# Tuning a nanobody against a bacterial GYD domain protein

The target was a bacterial GYD domain-containing protein, possibly a single domain of a longer chain. The site was a mostly helical surface where leucines and alanines lay among charged and polar side chains.

Target sequence: MPTYCMLINFTDQGIRTIRDGGKRIDAGRELAKSLGLTLDKLDLCMGPYDVLVHMTAPNDEAVAKFVLALASRGNVRTTTMKTFSEQEYRKMLAELPPA

Starting nanobody: ELQLVESGGGLVQAGGSLTVSCAASGRLSSNDAIGWSRQAPGKERELVAGIVFGVFINYADTVKGRFTISRDNAKNTLYLQMNSLKPEDTAMYYCAAIKFDDDGGFNLYWGQGTQVTVSG

Folding the sequences together gives this model.
Amino acid sequence: MPTYCMLINFTDQGIRTIRDGGKRIDAGRELAKSLGLTLDKLDLCMGPYDVLVHMTAPNDEAVAKFVLALASRGNVRTTTMKTFSEQEYRKMLAELPPA
Amino acid sequence: ELQLVESGGGLVQAGGSLTVSCAASGRLSSNDAIGWSRQAPGKERELVAGIVFGVFINYADTVKGRFTISRDNAKNTLYLQMNSLKPEDTAMYYCAAIKFDDDGGFNLYWGQGTQVTVSG
């Protein structure tokens, strides 16, 4: 299954109600499940982003639906990247023609 | 504040059909997410089926083609039609809703569950 990384920033609305953050995490996991996604890892970050999420999803459309549903209430803004594991990356490298 | 009450569980023979219902005691909009999960003894709760934005429907692979989720907005009720039931479908079935509040809240609500037991 394809994997993705989502970088999240809280909006002003999201940070003002941050004490609800645990409930938002729980609801977000169930929302992801409802769209066929799994949130594999979620970390609070320091720096230019606030939260890092690793996800497994059946396809790009499922991720797009999740992003729309998650962000539609104005608590977060997201940047999403498709990722390949080190094993997948090494397989791709092995397939390159000789220099 | 939102309460979800499941009903319609019971004992059914393998190969049979059953419909479970979930009545909501508060407002649900088309923007809310709602669905069914199940938990068998000693197992983690797993998604069975979900509706997001009233239009995005997803089923667990183990039930796809056999189960149908539907929503009656006039009755504020969610249904799960279960056909071709197997002993492996035996579980407590929970209704869940993810509701957006006016203050920007994002809240998860669970019902108490209804038991479905498939014999044979």

All structures and outcomes here were predicted by a model, and none was measured in an experiment. Residues are numbered sequentially along each chain, without an antibody numbering scheme.

At the start, the binder's CDR2 loop placed V52, F53 and F56 against the target's L31, L35, K65, L68 and A69. From CDR3, I98, F106 and L108 gathered around target A27, while F100 leaned on target R73. Each trial was built on the best design so far, called the reference, and compared with it.

Trial 1. F53M + F106M gave stronger predicted binding. In CDR2, M53 kept the phenylalanine's contact with target A69 but let go of L68. In CDR3, F106 had rested against target A27, G28 and L70, whereas M106 lay along R24 and A27. Flexible methionines may follow this surface better than rigid rings, though neither mutation could be credited alone. The pair became the reference.

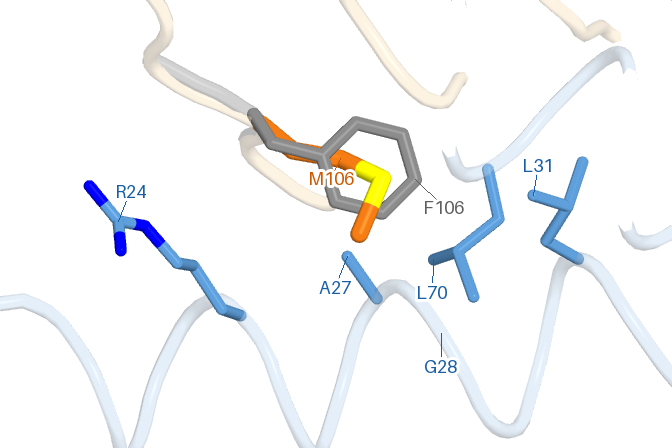
F106M, with the old side chain in gray, the new one in orange, and target R24, A27, G28, L31 and L70 in blue. Throughout, dashed lines are the polar contacts of just the one model drawn; the discussion ignores those that don't recur across predictions.

Trial 2. With F56W, predicted affinity was higher. The CDR2 phenylalanine had touched target L35 and K65, and tryptophan held on to these while also reaching L68. Its larger ring probably covered more of the nonpolar surface formed by the leucines and the lysine's carbon chain. W56 was carried forward.

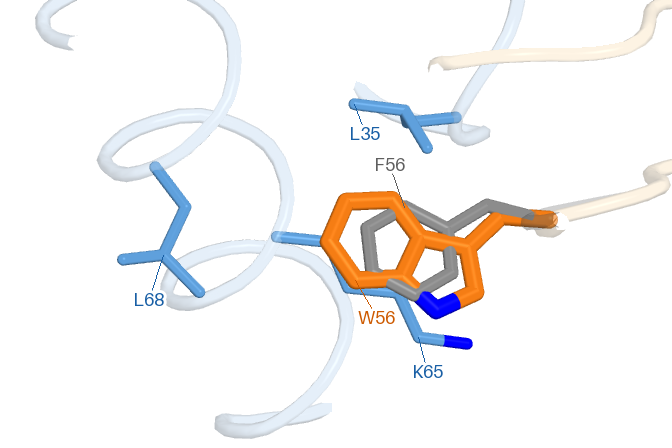
F56W beside target L35, K65 and L68.

Trial 3. M53Q + M106Q weakened predicted binding. Q53 only grazed target A69 and S72, where methionine had sat firmly on A69. In the current reference, M106 reached target R24, A27 and L70, but Q106 retained just R24. Glutamine is about as long as methionine, so its polar tip was a likely cause, at either position or both. The methionines stayed.

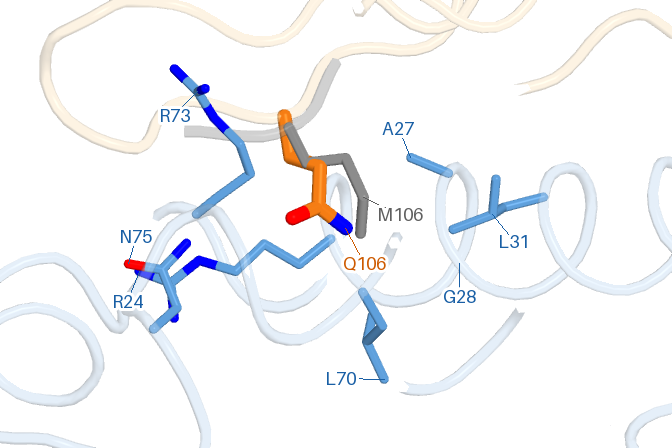
M106Q among target residues including R24, A27 and L70.

Trial 4. D103N left predicted affinity about the same. The CDR3 aspartate had brushed target Q13 and N75, and the asparagine made a backbone hydrogen bond to Q13. Neither that bond nor the loss of a negative charge brought an evident gain, and the reference stood.

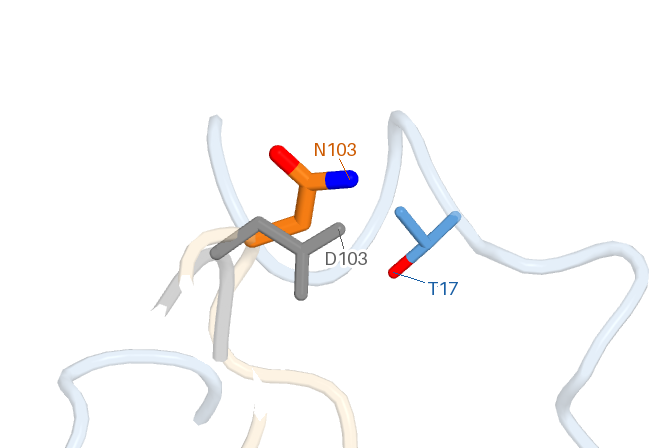
D103N near target T17.

Trial 5. Predicted binding was essentially unchanged by D103Q. Glutamine likewise replaced the aspartate's faint contacts with a backbone hydrogen bond to target Q13. The similar results for both amides suggested that this position had little preference among these polar side chains. D103 remained.

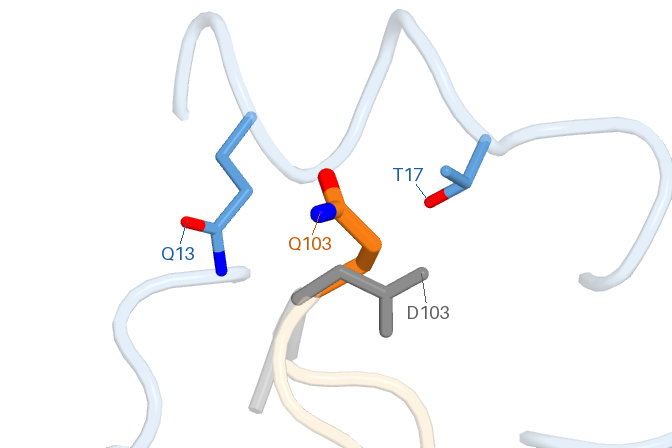
D103Q with target Q13 and T17.

Trial 6. N31R made no real difference to predicted affinity. The CDR1 asparagine had been at the edge of contact with target R73, and arginine put another positive charge close to it. Like charges repel, but these flexible side chains may have had enough room and water around them to soften the cost. The mutation was not kept.

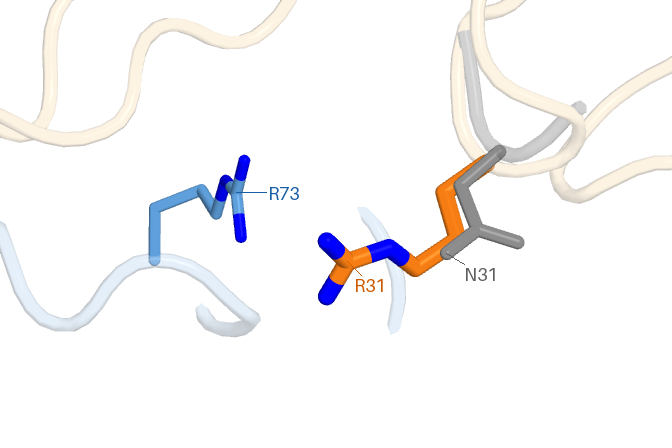
N31R next to target R73.

Trial 7. Predicted affinity was lower with W56Y + F100N. Tyrosine met target L35 and K65 but missed L68, just as phenylalanine had. In CDR3, N100 stayed against target R73 and added a hydrogen bond, though it gave up the ring that had rested there. Binder D103 also came near the like-charged target D20. The loss of L68 fitted the lesson of trial 2, but either mutation could have contributed, and both were dropped.

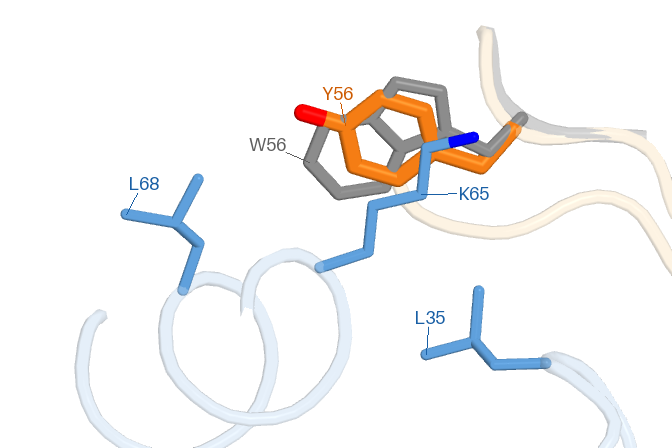
W56Y beside target L35, K65 and L68.

Trial 8. I98W + N107W made predicted binding far weaker. W98 touched the same target residues as isoleucine: A27, E30 and L31. W107 settled against target D20 and K23, where asparagine had skimmed K23 and A27, and binder S29 gained a hydrogen bond to target R73. These contacts did not explain the drop, although so much added bulk may have strained CDR3. The reference was retained.

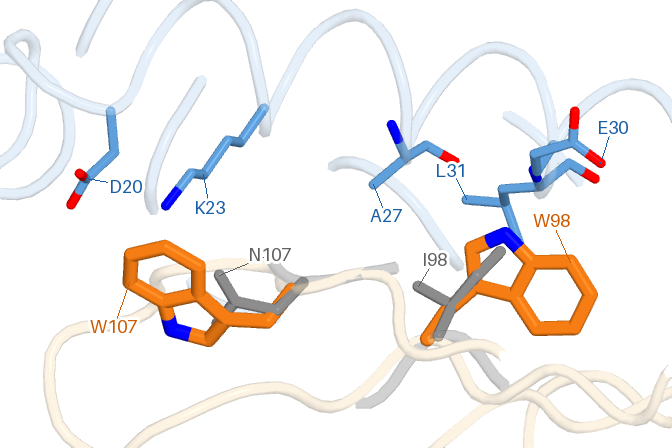
I98W + N107W with target D20, K23, A27, E30 and L31.

Trial 9. After M53W + G105H, predicted affinity was about level with the reference. W53 added target S72 to the A69 contact. In CDR3, H105 hydrogen-bonded to target T17 and D20, whereas glycine had only brushed N75, and binder D32 formed a salt bridge with target R73. Meanwhile, binder W56, I98 and M106 lost their contacts with target L68, A27 and R24, respectively. The gains and losses may have cancelled, and neither mutation was adopted.

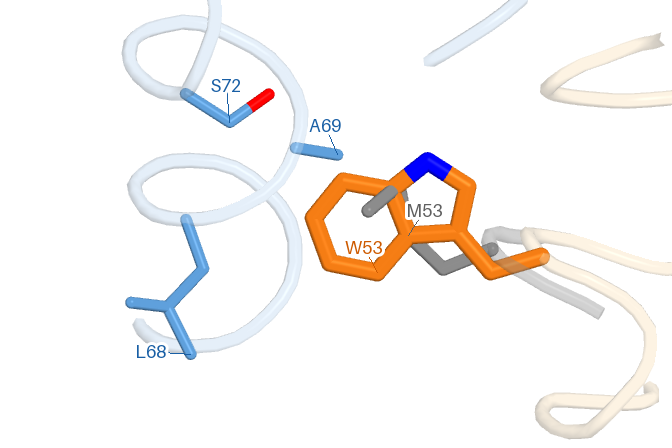
M53W near target L68, A69 and S72.

Trial 10. I34V + D101E strengthened predicted binding. Neither isoleucine nor valine at binder position 34, in CDR1, had a lasting contact with the target, and both acidic residues at CDR3 position 101 only grazed target R73. Binder D103 moved close to target D20, a pairing of negative charges that would hardly help. The contacts left this gain unexplained, though a change in loop shape was possible. Both mutations entered the reference.

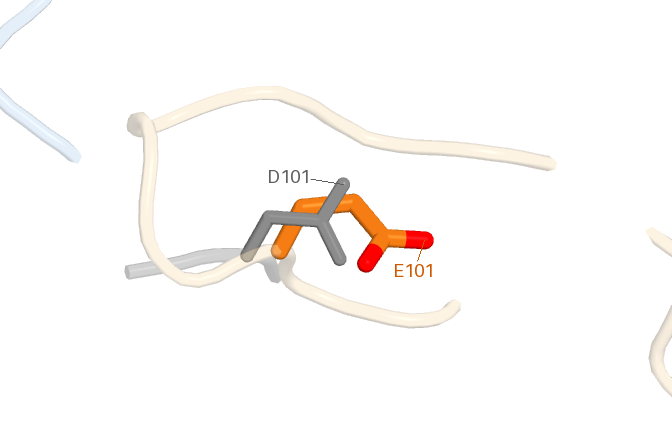
D101E, with no target residue close enough to be drawn.

Trial 11. M106I lowered predicted affinity. Methionine had spanned target R24, A27 and L70, but isoleucine reached only A27. Binder I98 also lost target A27, while F100 gained target L31 and D103 moved away from target D20. Being nonpolar was evidently not enough at position 106, and the shorter, branched side chain probably lacked methionine's reach. M106 stayed.

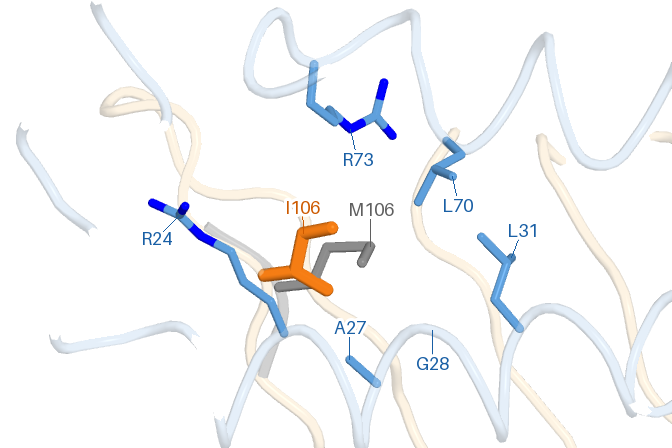
M106I among target residues including R24, A27 and L70.

Trial 12. With N107D, predicted binding hardly moved. The CDR3 asparagine had lightly touched target K23 and A27, and aspartate kept only a glancing contact with K23. The opposite charges formed no salt bridge, which may be why nothing was gained. The reference kept N107.

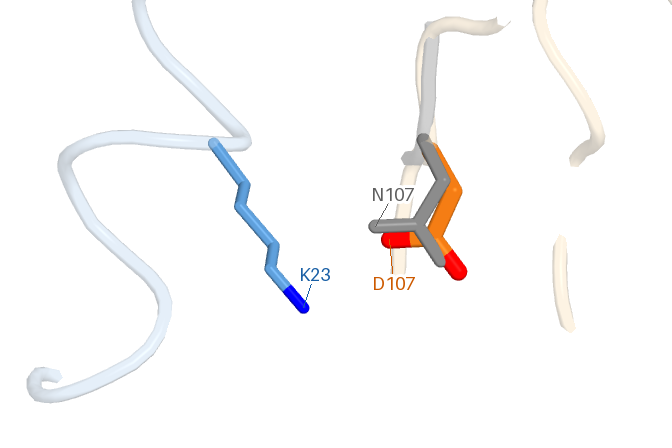
N107D near target K23.

Trial 13. Predicted binding was weaker for M53T + M106L. The small, polar T53 lost target A69 and found no stable replacement, while L106 held A27 without R24 or L70. As in trial 11, binder I98 lost target A27 and D103 left target D20, though here L108 gained target D26. The resemblance again pointed to reach at position 106, but threonine may have shared the cost. Both mutations were discarded.

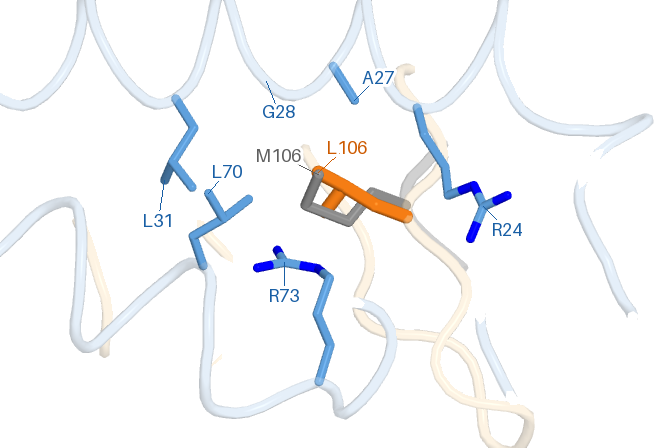
M106L with target R24, A27, L70 and their neighbours.

Trial 14. N58L + I98H gave far lower predicted affinity. In the reference, N58 in CDR2 lay against target L35, and I98 against A27, E30 and L31. The mutant could not be placed reliably on the target, so its contacts were unknown. A polar ring may have suited the isoleucine's spot poorly, but the effect of N58L could not be separated out. The reference was unchanged.

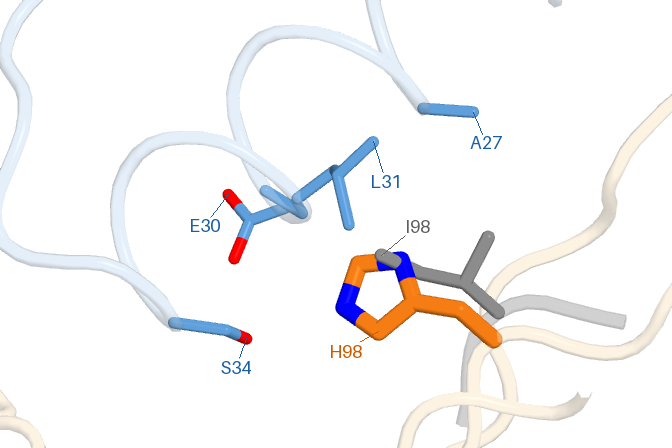
I98H with target A27, E30, L31 and S34.

Trial 15. A33P raised predicted affinity. The CDR1 alanine had scarcely reached target L31, whereas proline sat snugly against it. Its ring added nonpolar surface beside a leucine already contacted by binder V52 and I98, and may also have stiffened the loop. P33 joined the reference.

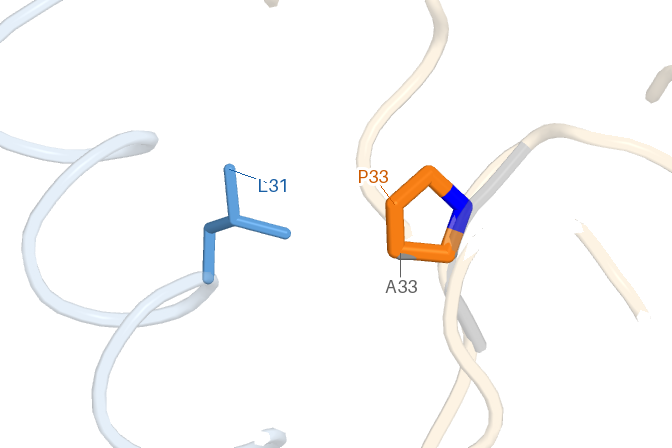
A33P beside target L31.

Trial 16. With G50L + G104Q, predicted binding was far weaker. In CDR2, L50 pressed against target S34, which glycine had only skimmed. In CDR3, Q104 lost glycine's backbone hydrogen bond to target N75 and lay loosely near T17 and D20. Binder V52, W56 and D103 also lost their contacts with target S34, L35 and Q13, respectively. A new salt bridge from binder D32 to target R73 and a contact from M53 to target S72 did not compensate. One or both added side chains probably shifted the binder's fit, and the glycines were kept.

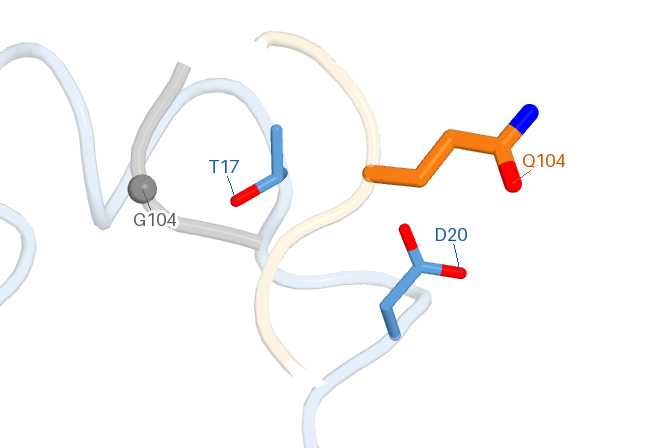
G104Q near target T17 and D20, with the old binder laid onto the new pose.

The best design was the one from trial 15, carrying A33P + I34V + F53M + F56W + D101E + F106M. Its predicted binding was far stronger than that of the starting nanobody, and its interface was modelled with confidence.

Final nanobody: ELQLVESGGGLVQAGGSLTVSCAASGRLSSNDPVGWSRQAPGKERELVAGIVMGVWINYADTVKGRFTISRDNAKNTLYLQMNSLKPEDTAMYYCAAIKFEDDGGMNLYWGQGTQVTVSG

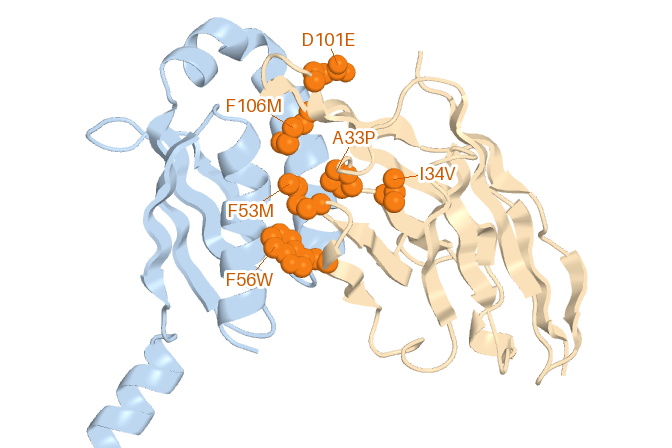
The whole final complex, with the target in pale blue, the binder in pale orange, and side chains that differ from the start as orange spheres.

The predictions favored a binder that covered the target's helices with well-fitted nonpolar side chains. Single mutations gave the clearest support to proline at binder position 33 against target L31, a large aromatic at 56 spanning target L35, K65 and L68, and a long, flexible methionine at 106 along target R24 and A27. Paired mutations suggested, less directly, keeping a sizeable nonpolar residue at 53 over target A69 and a compact isoleucine at 98 against target A27, E30 and L31. V34 and E101 were favored together, for no clear reason.

Around that core, binder F100 rested on target R73, framework L47 and W110 met the target's E30 to S34 stretch, and binder E101, D103 and G104 made backbone hydrogen bonds to target R73, Q13 and N75. Changing the charge at binder positions 31, 103 or 107 brought no predicted gain. The predictions argued against branched residues at 106 and, with the caution due to paired mutations, against polar residues at 53 or 106, rings at 98, and bulky replacements for G50 and G104.